Editing a Minibinder Against a NADAR Family Protein

A tryptophan in a loop was the landmark of this binding site on a NADAR family protein from Sphingomonadales. The site also included a second tryptophan, small polar loop residues and a helical stretch rich in arginine and lysine.

Target sequence: MSEVERFTFFWSGPFSQWHKSAFNLDGVVYNTAEQYMMAEKARLFRDHEACARILAATDPRDQKAIGRRVRDFDESRWNTAARDIVYRGNRAKFTTHRDLLTTLFNTQGTTLVEASPLDTIWGIGLAADDPDANDRTKWRGTNWLGEVLTNLRDTLLAEQAAKGIPEIVERAVRKSKDRA

Starting minibinder, 67 residues: MPKYYIRLANSPRIIGLEDKYQLLMVIEHAIWDGIDAYIFDKNGKFRELVPPSNLRKALEKILEEEE

Predicted structure:
């Protein structure tokens, strides 16, 4: 029996790259996941002026605009690195703020989906109220942000469960050795 | 209920937007791609056509009207 895949749609709010959510990563403070993403983009292409401007910009609109003008941009290099960069920034964001972590865990059992009618890479190219949004085969985008967040949630849940599972397995193994 | 309605000139679809962050994302998209935007009021009635060069000022006006 196949189960219907369940979705948590977002375009703004806690899962957005633009959500104000200060976090420290490698000794640098970022105020949004967007700021981290754009700073890492600037670092990837060695645009230190853009990086400094991004870190000084508090408005995610400005962070994105500066990142769109990074010098020597190479789409292939960016596309290869981008999901890992976004994953690392969001891991720091969601593990820094207990309320955000709880919000992320409350989506358990669903696939997170960026329901942006405009973004066909990070989102699905459809708004959440579009009937086609509920059918993955009709999506018009690859949902990279939704995939990253879903994988992050599941990884963090597995890490939490593993703290209990090793202890339970260790106890069972110790009892077996005493009898054997 | 959407708080804002915008149509980008390269699409026939009016986009209903739930909050100011979605509005900012649409406006930034239109500025970057050089797309005119049709601004509607909360009842879906056409207000104005805004070229990319004026979109930041139009955004400021929309947000000021909200208080």
């Amino acid at each position: 029996m196949s189960e219907v895949e369940r979705f948590t749609f977002f375009w703004s709010g806690p899962f957005s790259q633009w959500h104000k959510s200060a976090f420290n990563l490698d000794g640098v403070v970022y105020n949004t996941a967007e700021q981290y993403m754009m700073a890492e983009k600037a670092r990837l292409f060695r645009d230190h002026e853009a990086c400094a401007r991004i870190l000084a910009a508090t408005d995610p609109r400005d962070q994105k605009a500066i990142g769109r003008r990074v010098r020597d941009f190479d789409e292939s290099r960016w596309n290869t690195a981008a999901r890992d960069i976004v994953y690392r920034g969001n891991r720091a964001k969601f593990t820094t703020h207990r309320d955000l972590l709880t919000t992320l865990f409350n989506t358990q059992g669903t696939t997170l989906v960026e329901a942006s009618p405009l973004d066909t890479i990070w989102g699905i190219g459809l708004a959440a109220d579009d009937p086609d949004a509920n059918d993955r085969t009709k999506w018009r985008g690859t949902n990279w942000l939704g995939e990253v967040l879903t994988n992050l949630r599941d990884t963090l849940l597995a890490e939490q469960a593993a703290k209990g599972i090793p202890e339970i397995v260790e106890r069972a193994v110790r009892k077996s050795k005493d009898r054997a | 209920m959407p708080k804002y309605y915008i149509r980008l000139a390269n699409s026939p679809r009016i986009i209903g937007l739930e909050d100011k962050y979605q509005l900012l994302m649409v406006i930034e998209h239109a500025i970057w791609d050089g797309i005119d935007a049709y601004i509607f009021d909360k009842n879906g009635k056409f207000r104005e056509l805004v070229p990319p060069s004026n979109l930041r000022k139009a955004l400021e006006k929309i947000l000021e009207e909200e208080e």

All structures and binding effects described here were predicted by a model, and none is an experimental finding.

The starting binder met the target mainly through its first helix, where Gln22, Met25 and Val26 lay against target Trp11, Leu24 against target Arg61, and His29 against target Leu118. Each trial was made on the template, meaning the best design up to that point.

Trial 1. Following Asp19Glu, predicted affinity turned out far lower. Asp19, in the binder loop before the first helix, had formed a hydrogen bond with target Ser12, whereas the variant could not be placed reliably on the target. Glutamate keeps the charge but adds a methylene group, so the position probably needed the shorter reach. The template was kept.

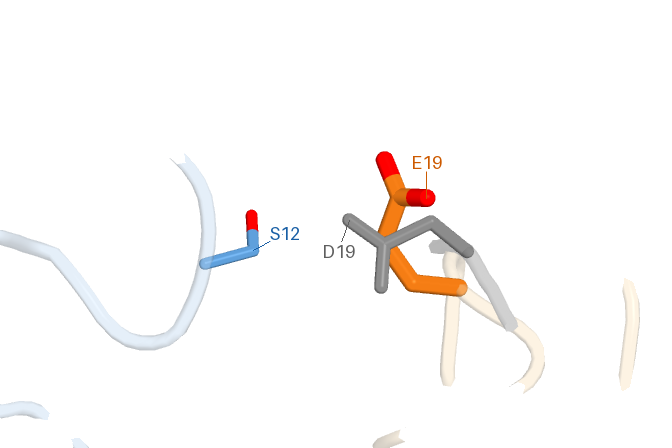
Asp19Glu beside target Ser12, with the old side chain in gray, the new one in orange and the target residue in blue. Throughout, dashed lines are the polar contacts of just the one model drawn; the text counts only contacts that most of the models share.

Trial 2. If Met25Asp/Trp32Arg were made, binding would probably be severely compromised. In the binder's first helix, Met25 had rested on target Trp11 and Trp18, and Trp32 on target Arg68 and Arg69. No dependable complex emerged, and the edits were dropped. Either a carboxylate between aromatic rings or a positive charge facing two arginines could have been responsible.

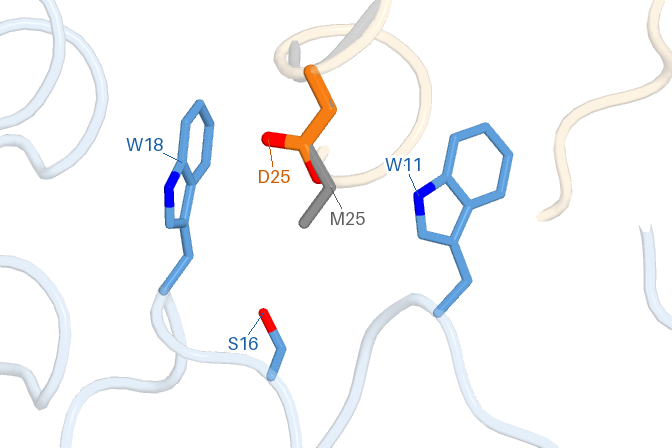
Met25Asp with target Trp11, Ser16 and Trp18.

Trial 3. Following Leu24Glu/Trp32Lys/Arg56Lys, the binder was predicted to bind far more weakly. All three positions faced the target's basic stretch: Leu24 had touched target Arg61, Arg56 in the second helix had stood close to that same charge, and Trp32 had covered target Arg68 and Arg69. The variant's placement was uncertain, and it was set aside. A cation at position 32 was again a suspect, although it was never tested alone.

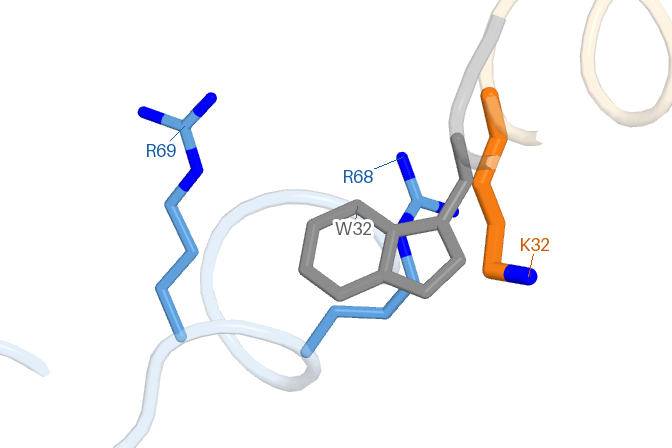
Trp32Lys with target Arg68 and Arg69.

Trial 4. Computed affinity following Leu8Phe turned out essentially unchanged. Leu8, on the binder's first strand, had only grazed target Leu118, and the larger ring settled against it. Binder Arg13 and His29 gained hydrogen bonds to the target backbone, while Trp32 lost touch with target Arg69. The added contacts brought no clear benefit, so the template kept its leucine.

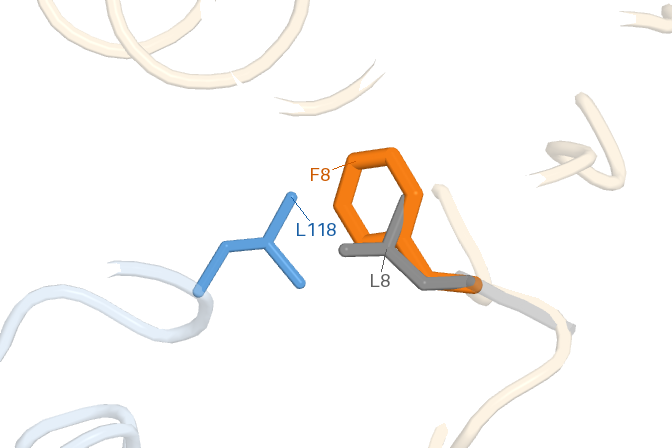
Leu8Phe with target Leu118.

Trial 5. If Tyr21Glu were made, binding would probably be improved. Tyr21, in the binder's first helix, had scarcely reached target Ser12. Glutamate fitted against target Ser12 and Trp18 and formed hydrogen bonds with Ser16 and the backbone of Gly13, while binder Gln22 also came to rest on Ser12. A carboxylate readily accepts hydrogen bonds from hydroxyls and backbone amides, which likely suited this loop. The variant became the template.

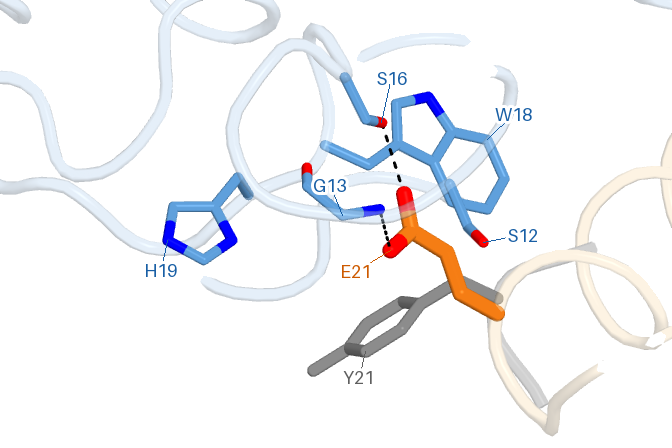
Tyr21Glu with target Ser12, Gly13, Ser16, Trp18 and His19.

Trial 6. Following Leu24Glu/His29Tyr, the binder was expected to bind about as strongly as before. Both first-helix positions kept their partners, Glu24 lying against target Arg61 without a salt bridge and Tyr29 against target Leu118. Elsewhere, binder Arg56 gained a salt bridge to target Asp62, and binder Ile15 lost contact with target Trp11. The pair appeared tolerated but was not carried forward.

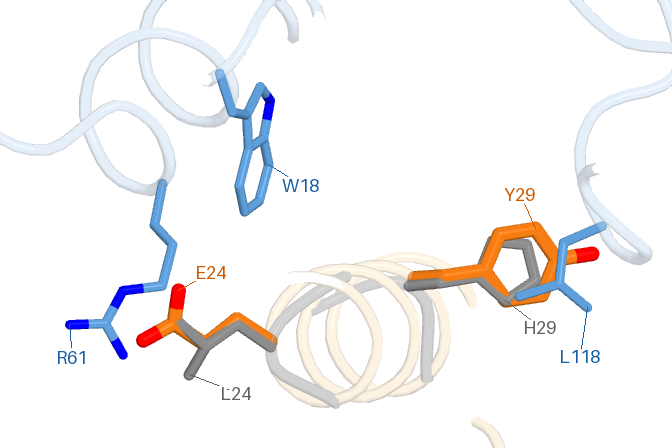
Leu24Glu/His29Tyr with target Trp18, Arg61 and Leu118.

Trial 7. Modelled affinity following Glu21Gln/Gln22Lys turned out far lower. Binder Glu21 had held target Gly13 and Ser16, while Gln22 had lain on target Trp11 and hydrogen-bonded to Ser12. The variant found no convincing position and was discarded. Removing a negative charge and adding a positive one next door plausibly upset this network, but the two effects could not be separated.

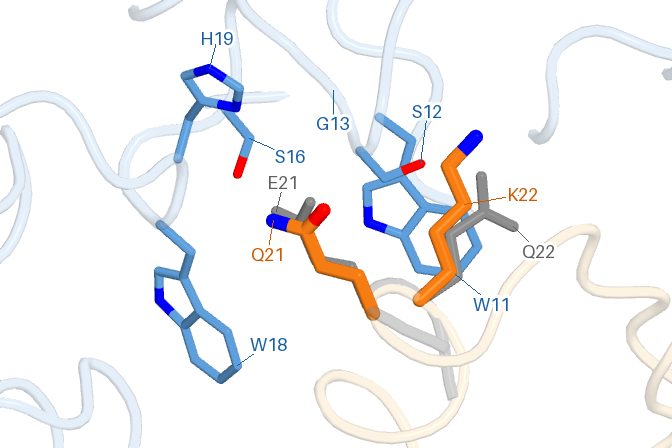
Glu21Gln/Gln22Lys with target Trp11, Ser12, Gly13, Ser16 and Trp18.

Trial 8. If Asp19Ala/Glu21Asp/Leu24Asp were made, binding would probably be greatly weakened. Binder Ala19 lacked the hydrogen bond to target Ser12. Asp21 still touched that serine but made neither bond to target Gly13 and Ser16, presumably because it was too short. New salt bridges joined binder Asp24 to target Arg61 and binder Glu28 to target Arg68, yet they apparently could not offset the losses at the loop. The template stood.

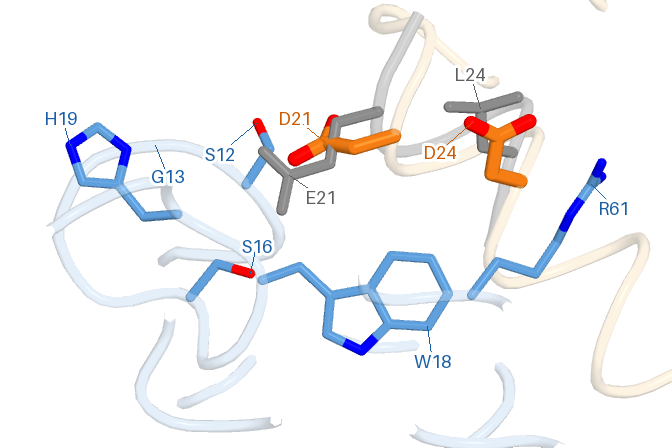
Glu21Asp/Leu24Asp with target Ser12, Gly13, Ser16, Trp18 and Arg61.

Trial 9. Following Arg13Gln/Glu21Asp/Glu28Leu, the binder was predicted to bind much more weakly. Arg13, in a binder loop, had formed a salt bridge with target Asp130, and Glu28 in the first helix had leaned on target Arg61. The new complex was too uncertain to interpret. Shortening residue 21 may again have cost its hydrogen bonds, although either lost charge could have contributed. None of the edits was kept.

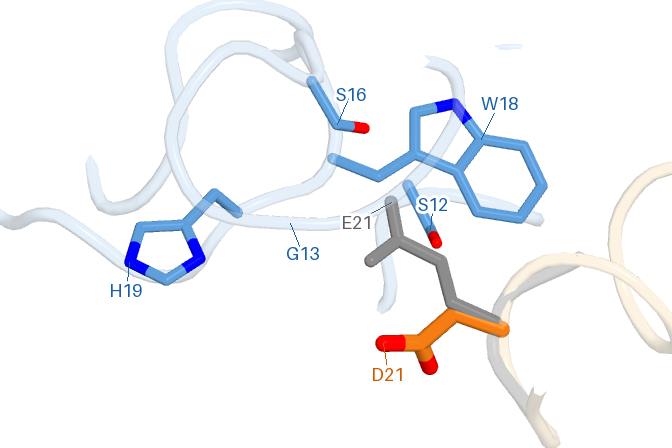
Glu21Asp with target Ser12, Gly13, Ser16, Trp18 and His19.

Trial 10. Predicted affinity following Gln22Glu turned out far lower. Binder Gln22 had sat against target Trp11 and Ser12, hydrogen-bonding to the serine, and its replacement left no reliable binding mode. Glutamate has almost the same shape, so the likely cause in this template was the lost amide donor or an extra negative charge near binder Asp19 and Glu21. Glutamine stayed.

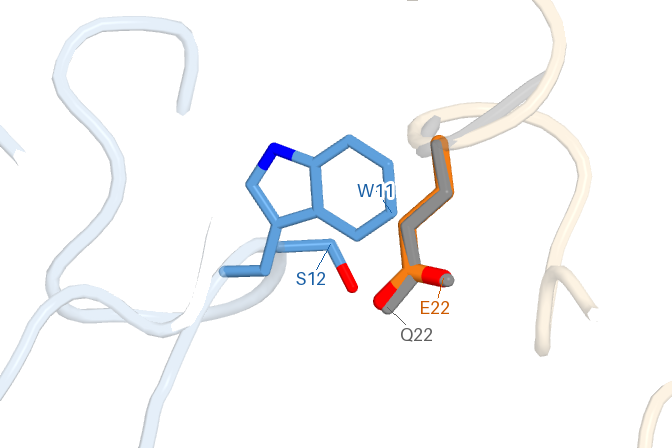
Gln22Glu with target Trp11 and Ser12.

Trial 11. If Glu21Asn/Gln22Val were made, binding would probably be badly impaired. The variant could not be docked with confidence and was not retained. Asparagine is shorter than glutamate and uncharged, and the valine side chain cannot form hydrogen bonds, so the links to target Ser12, Gly13 and Ser16 were probably disrupted.

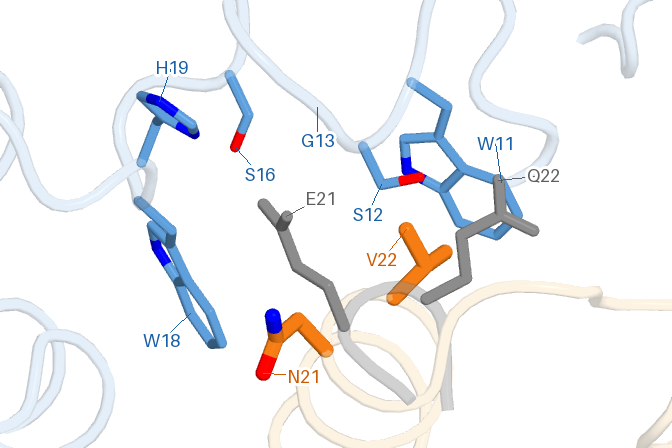
Glu21Asn/Gln22Val with target Trp11, Ser12, Gly13, Ser16 and Trp18.

Trial 12. Following Trp32Asp/Arg56Asp, the binder was computed to bind more strongly. Asp32 gave up the tryptophan's contact with target Arg69, stayed against Arg68 and formed a salt bridge with Lys64. Binder Arg56 had no stable partner in the template, whereas Asp56 paired with target Arg61. Binder Glu28 and Asp33 also gained salt bridges, to target Arg61 and Arg68 respectively. An acidic face seemed to complement the basic stretch, and both edits entered the template.

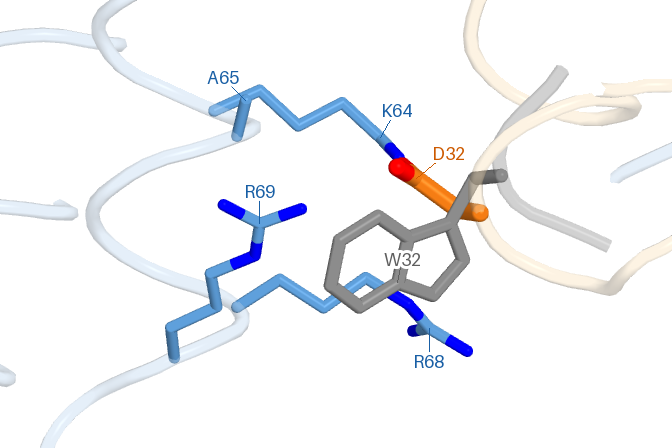
Trp32Asp with target Lys64, Ala65, Arg68 and Arg69.

Trial 13. Modelled affinity following Asp56Tyr turned out lower. The tyrosine only brushed target Arg61, where aspartate had made a salt bridge. This single edit suggested that the charge pair from the binder's second helix was useful in itself, and Asp56 remained.

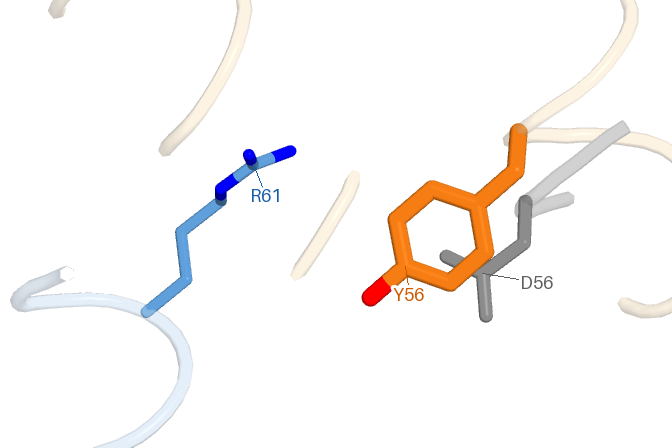
Asp56Tyr with target Arg61.

Trial 14. If Arg13Lys/Glu18Lys/Met25Lys were made, binding would probably be improved. Binder Lys13 preserved the salt bridge to target Asp130, and binder loop position 18 had no lasting contact before or after. Lys25 lay against target Trp11 and Trp18 as methionine had, and added hydrogen bonds to Ser16 and the Trp11 backbone, although binder Ile15 lost contact with Trp11. Lysine offers a hydrocarbon stem to aromatic rings and a donor at its tip, which might explain the gain, but no variant isolated it. All three edits joined the template.

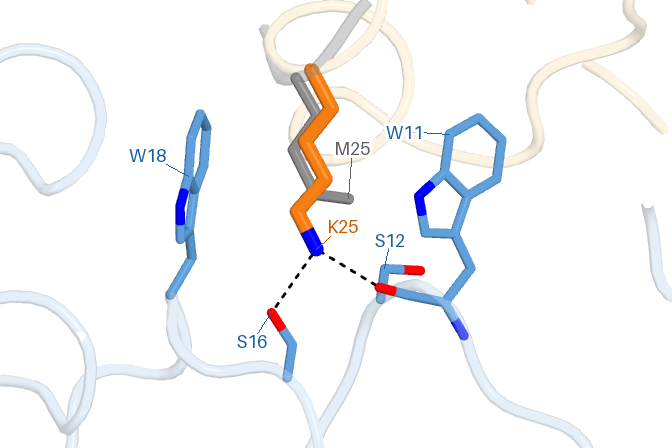
Met25Lys with target Trp11, Ser12, Ser16 and Trp18.

Trial 15. Following Ile6Leu/Gln22Glu/His29Tyr, the binder was expected to bind more weakly. Position 6, on the first strand, made no consistent target contact in either form. Glu22 this time kept the glutamine's contacts with target Trp11 and Ser12, Tyr29 stayed on target Leu118, and binder Lys18 gained a hydrogen bond to target Ser12. These contacts did not explain the decline, and the template was left as it was.

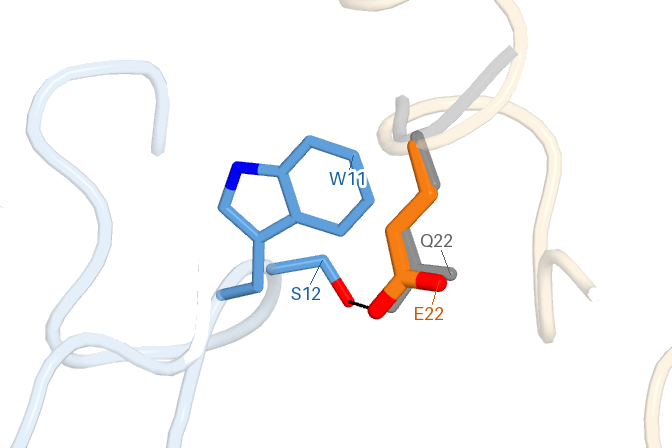
Gln22Glu with target Trp11 and Ser12.

The best design came from trial 14. It carried Arg13Lys/Glu18Lys/Tyr21Glu/Met25Lys/Trp32Asp/Arg56Asp and was predicted to bind far better than the starting binder.

Final sequence: MPKYYIRLANSPKIIGLKDKEQLLKVIEHAIDDGIDAYIFDKNGKFRELVPPSNLDKALEKILEEEE

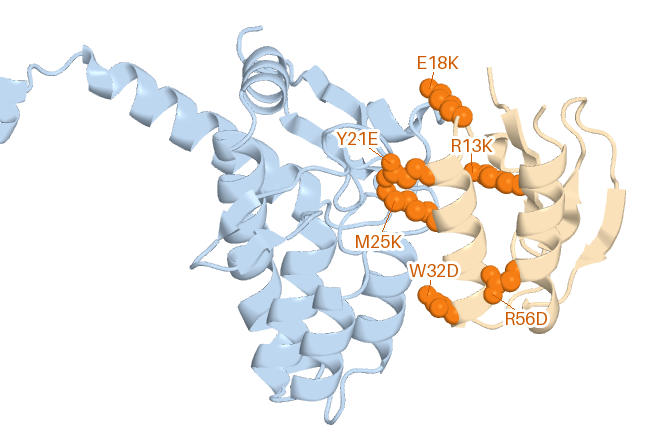
The whole final complex, with the target in pale blue, the binder in pale orange and the side chains that differ from the start as orange spheres.

The predictions favored a binder that met the target's Trp11 loop with polar groups of closely matched reach: aspartate at 19, glutamate at 21 and glutamine at 22. Lysine at 25 combined hydrogen bonding with packing on both tryptophans, while binder Leu17, Val26 and His29 covered target Trp11 and Leu118 between them. Beyond the loop, the predictions favored complementary charge, with acids at 28, 32 and 56 facing target Arg61 and Arg68, and a basic residue at 13 facing target Asp130. They argued against lengthening residue 19, replacing Gln22 or giving up the acid at 56. On the weaker evidence of combined edits, they also disfavored a shorter or neutral residue at 21, aspartate at 25 and a positive charge at 32.